Exposed hydrophobic side chains, scattered charges and a glycine-rich tail offering little but backbone posed a mixed chemical problem at this site. The target was the molybdopterin synthase sulfur carrier subunit from Bacteroidota, and the binder was an antibody Fv. Nothing here was measured; all structures and effects were predicted.

Target sequence: MAVIKYFGAVAEITQCTEEHIEVKNETLSDILEQLFKKYELQQLPIHIALNANLVSIEAETAIANTDEIALLPPFAGG

Starting design: VH: QITLKESGPTLVKPTQTLTLTCTFSGFSLDAIDDDLSWIRQPPGKALEWLASIYEGDFILYNPSLKSRLTVTKDTSKNQVVLTMTNMDPVDTATYYCARAGKSGLAYWGQGTLVTVSS VL: DIQMTQSPSSLSTSVGDRVTITCRASQDIGKALAWYQQKPGKAPKLLIYDASSLQSGVASRFSGSGSGTDFTFTISSLQPEDVATYFCQQYLSPLLTFGQGTKLEIK

A model of the two together, with the target as the first chain:
């Protein structure tokens, strides 16, 4: 299962620091759209790291069940 | 009170690997919202961010340097280690570890000057 | 990368004068901006965060303003101990970037 990690202010909104998602054919943008709908994240300036590399939130990269996706708030989000 | 201190060699030859240790106290890298950053400053030049380590084991690297950088932590020793491979004279800089306060980098080590020369 | 451009690069003025330094971001960063003071041979010291919030223990003569792309740092009345280089820094992106600095000297 792919790993989703939430940091700082993002984790405060999601009320969890980590969750696992079974990925079949989703892209990064598909997964992020699902997460933004599930949580009210649209109003927070979030940056995305795929396997510790910053990527565009709109990236169409295919996601594997070995991948790690990090949702990062602004650096000092408190 | 929060303190940070950098330690490691002050002279490194070209092509060698640099290893620096940041020893800290007054916080834990396992707590929510804890972070630690490595930043360098070449003499007379601007600060350059190298890497940040977040709670858990998540690490983000400067993409221009990521192939040369590794950050590890030992929470039992309150230490974070920076490793930078294939050092070059242009990497001569003062290396800092730093931590955010509410916002911005409120806590800095004193820095350690690393000179890369033959 | 978000580029930070400071102006002026250096400034020479008198004790008691008002000092103004500007910083421009290459894209909208909201208020995610910090100002630092750095003296020779020392680590940077955080003065201002969130564009305008004074860090604890910092003298009230220091202030900041702005949002979006244009930011201003002010020393209301320059003191001898304020001789230093001043840097802005954005932290909207986790790819932290710094201005190249403004060297402040006293005539």
């Amino acid at each position: 299962m792919a790993v989703i990690k939430y940091f700082g202010a993002v984790a405060e909104i999601t009320q969890c620091t980590e969750e696992h998602i079974e990925v079949k054919n989703e892209t990064l943008s598909d997964i992020l759209e699902q997460l933004f709908k599930k949580y009210e994240l649209q109003q927070l300036p979030i940056h995305i790291a795929l396997n510790a590399n910053l990527v565009s939130i709109e990236a169409e990269t295919a996601i594997a069940n070995t991948d790690e996706i990090a949702l990062l708030p602004p650096f000092a989000g408190g | 009170q929060i303190t940070l201190k950098e330690s490691g060699p002050t002279l490194v030859k070209p092509t060698q690997t640099l290893t620096l240790t940041c020893t800290f106290s007054g916080f834990s890298l396992d707590a929510i919202d804890d972070d630690l950053s490595w930043i360098r400053q070449p003499p007379g030049k601007a600060l350059e961010w190298l890497a940040s380590i977040y709670e858990g084991d998540f690490i983000l690297y400067n993409p221009s340097l990521k192939s040369r950088l590794t950050v590890t932590k030992d929470t039992s020793k309150n230490q974070v280690v920076l490793t930078m491979t294939n050092m070059d004279p242009v990497d001569t800089a003062t290396y800092y570890c730093a931590r955010a306060g509410k916002s911005g980098l409120a806590y800095w080590g004193q820095g350690t000057l690393v000179t890369v020369s033959s | 990368d978000i580029q930070m451009t400071q102006s002026p690069s250096s400034l020479s003025t008198s004790v008691g004068d008002r000092v103004t330094i500007t910083c421009r971001a290459s894209q909208d960063i909201g208020k995610a901006l910090a100002w630092y003071q750095q003296k020779p041979g020392k680590a940077p010291k955080l003065l201002i965060y969130d564009a305008s919030s004074l860090q604890s223990g910092v003298a009230s003569r220091f202030s900041g303003s702005g949002s979006g792309t244009d930011f201003t740092f002010t020393i209301s009345s320059l003191q001898p101990e304020d001789v230093a280089t001043y840097f802005c820094q954005q932290y909207l992106s986790p790819l932290l970037t710094f201005g190249q600095g403004t060297k402040l000297e006293i005539k």

The prefixes H: and L: mark the binder's heavy and light chains, target residues carry no prefix, and numbering is sequential along each chain. Each mutant was built on and compared with the best design so far, the incumbent.

H:D33->G/H:G56->L gave a far better predicted binder than the start and became the incumbent. Glycine removed a negative charge near E12, while leucine reached K5, F7 and T17 from a position that had lacked steady contact. H:G101 also gained a backbone hydrogen bond with G77. Reduced repulsion and added packing were both plausible causes, but could not be separated.

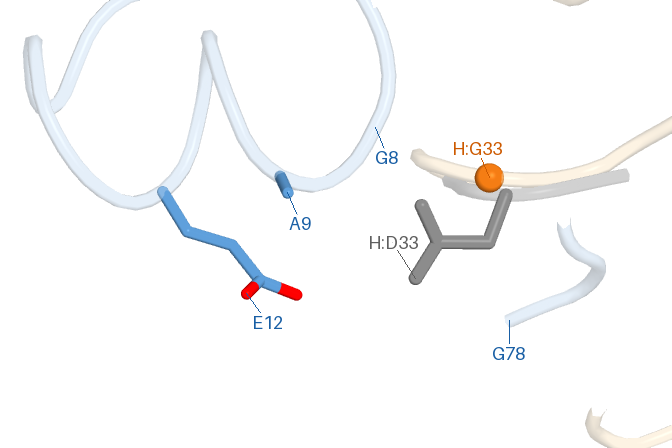
H:D33->G near G8, E12 and G78, with the old side chain gray, the new residue orange and target residues blue. Dashes in these pictures mark polar contacts in a single prediction; the discussion ignores those that don't recur across predictions.

H:L60->F/H:L105->Y seemed to diminish predicted affinity sharply. H:L60 had rested against A52 and L72, and H:L105 against F75. The mutant could not be placed reliably on the target, so crowding by either larger ring remained a conjecture.

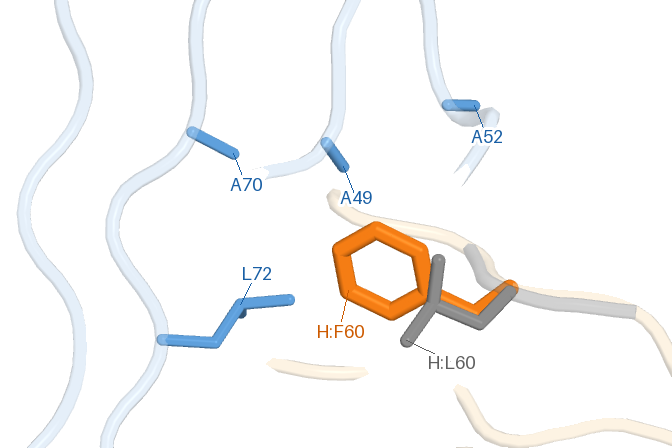
H:L60->F, laid onto the incumbent's pose, near A49, A52, A70 and L72.

Calculations indicated that H:E55->P strongly disfavored complex formation. Proline kept the contact with F7 but lost glutamate's hydrogen bond to the G8 backbone, which may have anchored the loop in this incumbent. H:L56 also left F7, and the bond between H:G101 and G77 disappeared.

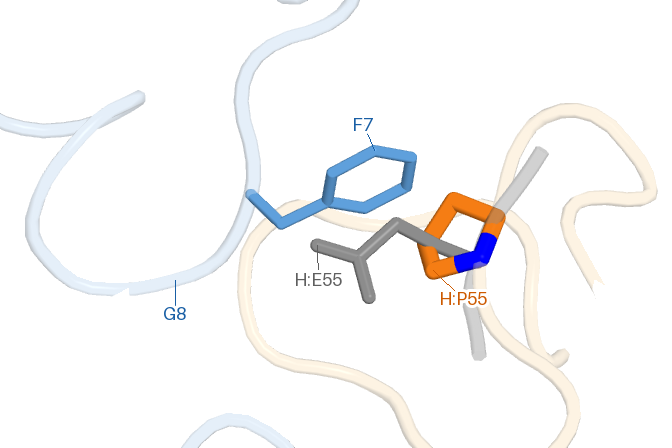
H:E55->P beside F7 and G8.

L:Y91->R was predicted to bind less well than the incumbent. Arginine retained both the packing and the backbone hydrogen bond with F75, and added another bond to that backbone. These contacts did not explain the decline, although a charge beside the phenyl ring may have been costly.

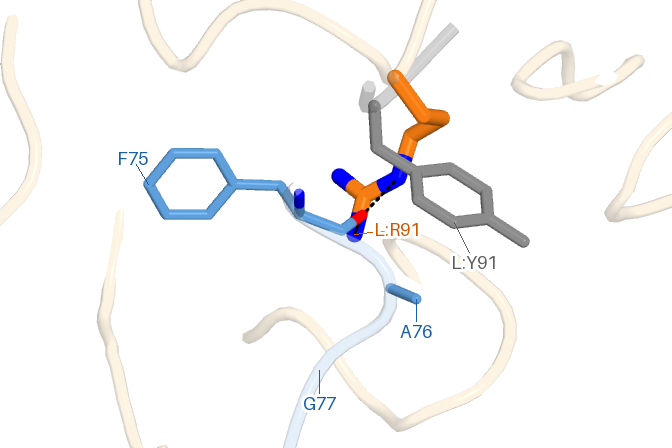
L:Y91->R near F75, A76 and G77.

H:L56->Q/H:K102->E appeared to leave computed affinity intact and was not retained. Glutamine stayed on F7 and exchanged packing against K5 and T17 for hydrogen bonds to the backbone of Y6 and T17, possibly an even trade. Position H:102 only grazed A76 and G77 with either charge.

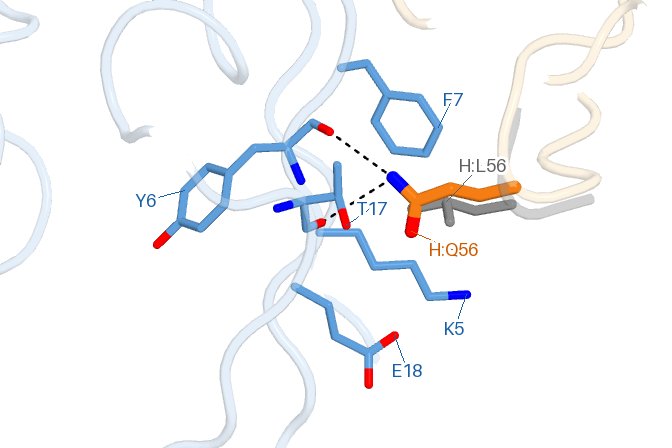
H:L56->Q among K5, Y6, F7 and T17.

In the calculations, H:Y54->H disfavored association. Histidine still touched F7 and F75, but H:D35 and H:A100 lost contact with F75, and H:K66 lost a hydrogen bond to the A52 backbone. The smaller, more polar ring may have supported the surrounding packing less well.

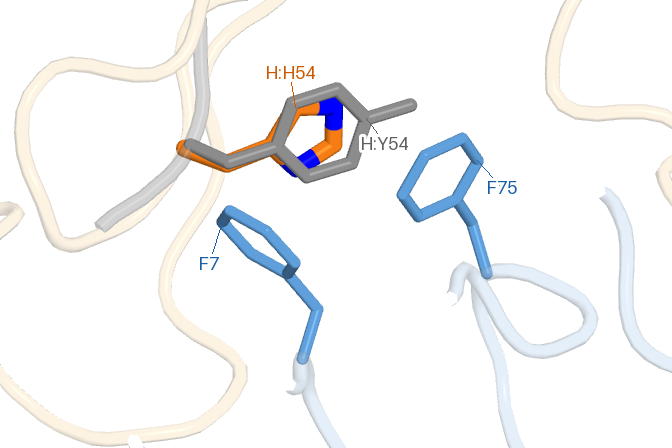
H:Y54->H with F7 and F75.

L:L96->F yielded a poorer predicted binder. Both side chains met F75, but the mutant lost the contact of H:I32 with A11 and the bond from H:G101 to G77. The bulkier ring perhaps shifted how the target sat against the heavy chain.

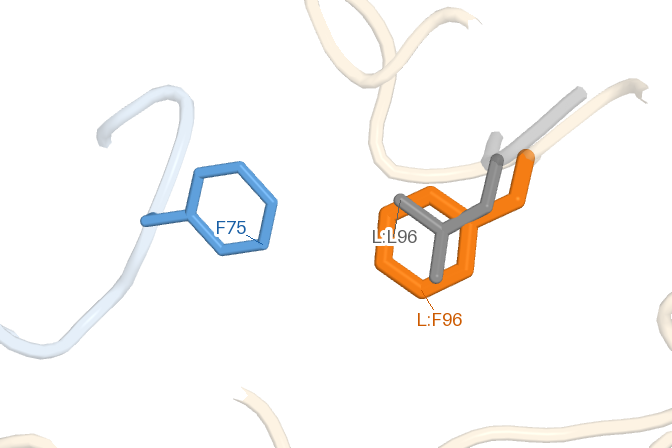
L:L96->F next to F75.

L:A32->Y seemed to enhance modelled affinity and was carried forward. Alanine had made no consistent contact, whereas tyrosine reached P45 and P74, probably benefiting from the fit of an aromatic face against proline rings. Elsewhere, H:Y54 gained contact with L72, L:S93 met H47, and the H:L56 backbone bonded to K5.

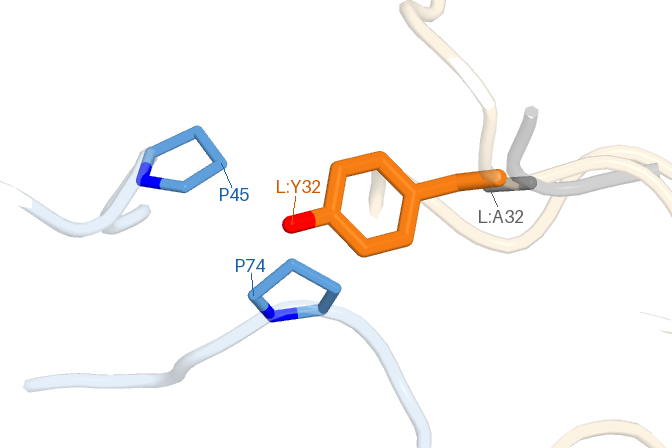
L:A32->Y beside P45 and P74.

Calculations showed L:Y32->I/L:S93->M to be strongly unfavorable to complex formation. Isoleucine touched P74 but no longer P45, while methionine stayed on H47 as serine had. H:Y54 also parted from F75, and L:L95 from L54. Poorer coverage of the prolines was a plausible cause, but neither replacement was tested alone.

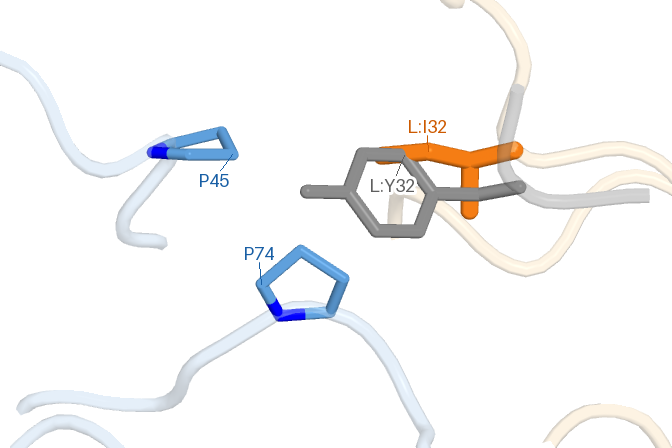
L:Y32->I beside P45 and P74.

H:D35->R/L:L95->G was predicted to bind on par with the incumbent, which stayed. Arginine lay against F75 as aspartate had, and glycine gave up most of the contact with L54. Packing on F75 shifted from H:L105 and L:Y91 to H:S52, and H:K102 gained a backbone bond with G77, so gains may have offset losses.

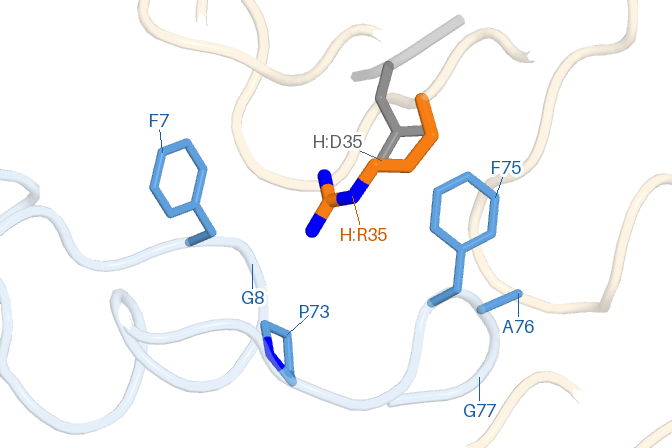
H:D35->R near F7, F75, A76 and G77.

H:D35->R/H:E55->P seemed to leave predicted affinity unchanged and was not kept. The positions still contacted F75 and F7, respectively, and the L:L92 backbone gained a bond to H47. In this incumbent H:E55 no longer bonded to G8, so proline may have had less to disrupt than before, although compensation by arginine was also possible.

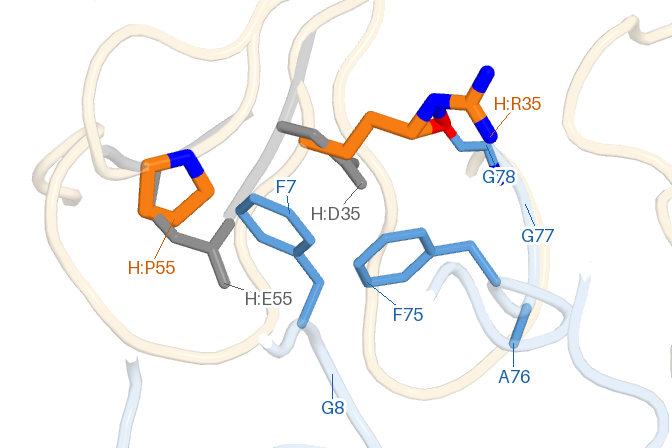
H:D35->R/H:E55->P with F7, G8 and F75 through G78.

According to the calculations, H:F58->S strongly disfavored binding. Phenylalanine had spanned F7, A52, A70 and L72, of which serine reached only F7. The bond between H:G101 and G77 was lost again. A small polar side chain probably left too much of this hydrophobic patch uncovered.

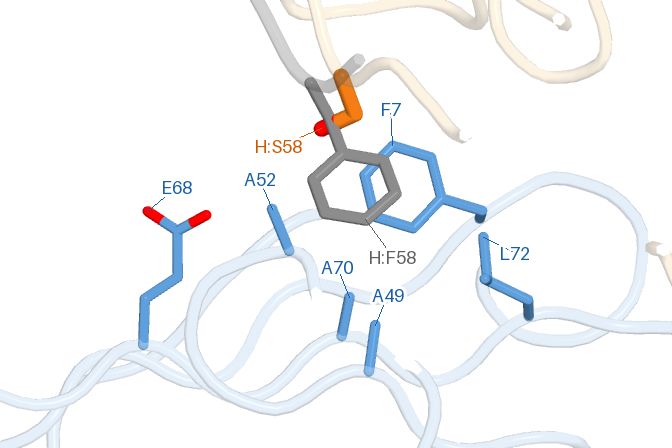
H:F58->S facing F7, A52, A70 and L72.

H:E55->P/H:S103->G produced a better predicted binder and became the incumbent. Proline kept the contact with F7, and glycine, like serine, only brushed A76. H:L60 gained contact with A52 while H:L56 left F7. These small shifts did not account for the improvement; altered loop conformation might have, but neither replacement could be credited alone.

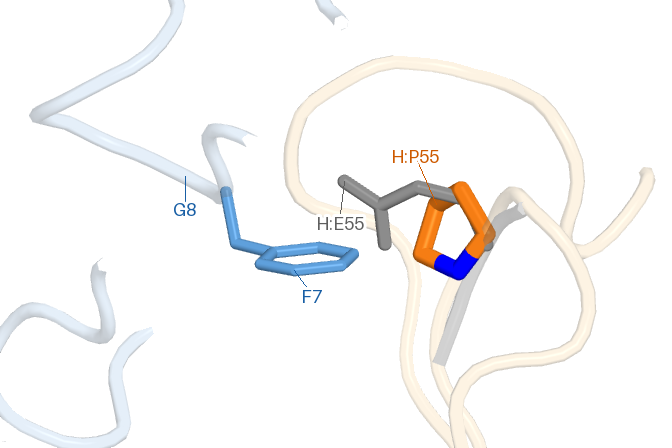
H:E55->P near F7 and G8.

H:D35->E/H:K102->H appeared to preserve computed affinity, and the incumbent stood. The longer acid still lay against F75, and histidine, like lysine, only skimmed the tail. This was consistent with the earlier tolerance of charge changes at both positions.

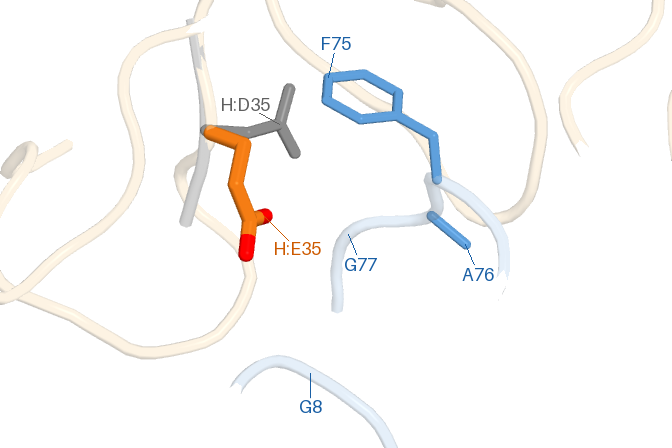
H:D35->E near G8, F75, A76 and G77.

Calculations indicated that L:Y32->K strongly disfavored complex formation. Lysine held P74 but lost P45, and L:L92 no longer packed against H47. This single replacement supported the inference that a broad ring suited the two prolines better than a flexible, charged chain.

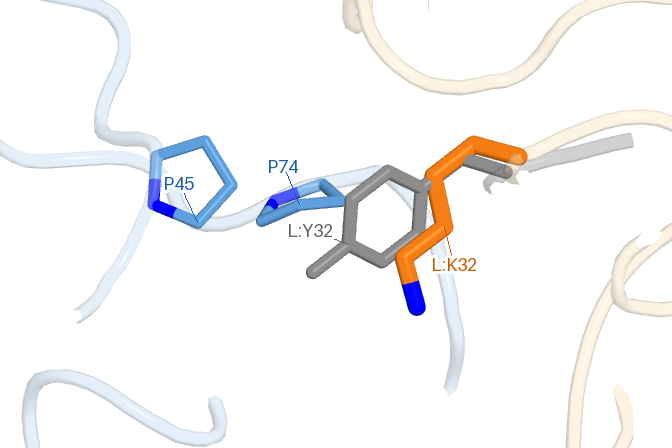
L:Y32->K beside P45 and P74.

H:D34->V/H:A100->V was expected to bind about as well as the incumbent and was not adopted. Position H:34 had no stable target contact with either residue. Valine at H:100 extended alanine's contacts with F75 and A76 to G77, a gain perhaps cancelled as H:I32 left A11 and H:L60 left A52.

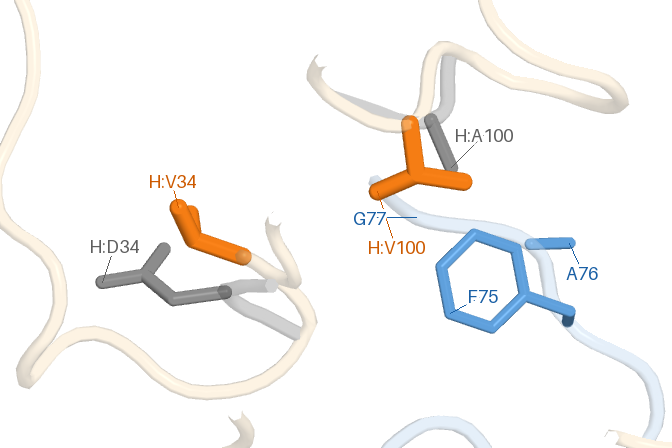
H:D34->V/H:A100->V with F75, A76 and G77.

H:G33->N/L:L95->I seemed to leave modelled affinity intact, so the incumbent remained. Asparagine kept glycine's backbone bond with G78, packed against G77 and hydrogen-bonded to E12, which the original aspartate had presumably repelled. Isoleucine stayed on L54. Contacts of H:I32 with G8 and H:L60 with A52 were lost, and the added interactions brought no clear net benefit.

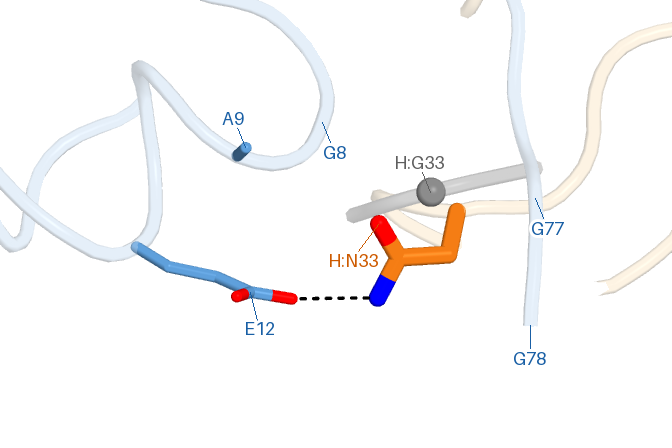
H:G33->N near E12, G77 and G78.

The best design overall carried H:D33->G/H:E55->P/H:G56->L/H:S103->G/L:A32->Y. It was predicted to bind far better than the start, with a confidently modelled interface.

Final design: VH: QITLKESGPTLVKPTQTLTLTCTFSGFSLDAIGDDLSWIRQPPGKALEWLASIYPLDFILYNPSLKSRLTVTKDTSKNQVVLTMTNMDPVDTATYYCARAGKGGLAYWGQGTLVTVSS VL: DIQMTQSPSSLSTSVGDRVTITCRASQDIGKYLAWYQQKPGKAPKLLIYDASSLQSGVASRFSGSGSGTDFTFTISSLQPEDVATYFCQQYLSPLLTFGQGTKLEIK

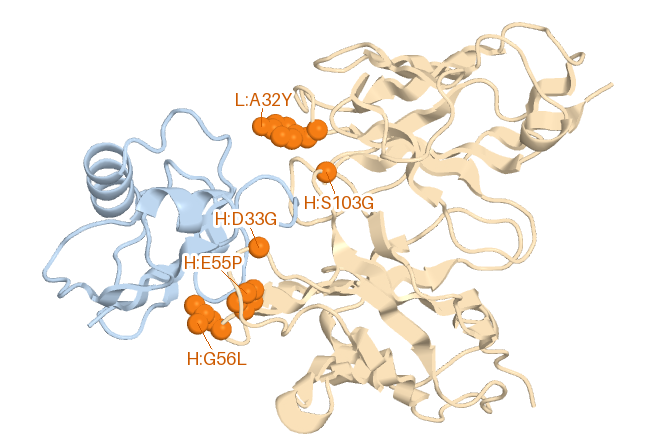
The whole final complex, with the target pale blue, the binder pale orange and side chains that differ from the start as orange spheres.

Taken together, the predictions favored aromatic coverage of the target's nonpolar surfaces: H:F58 over F7, A49, A52, A70 and L72, H:Y54 against F7 and F75, and L:Y32 across P45 and P74. Around F75 they favored keeping L:Y91 and L:L96, while the backbones of H:G33 and H:G101 held the tail. An uncharged residue at H:33 near E12, together with leucine or glutamine at H:56, suited the site. Proline at H:55 depended on context, and improved the design only alongside H:G103. Positions H:35, H:102 and L:95 tolerated varied side chains in paired replacements. The predictions argued against an acid near E12, a small polar residue at H:58, histidine at H:54, a positive charge at L:32 or L:91, and larger rings in place of leucine at L:96 or jointly at H:60 and H:105.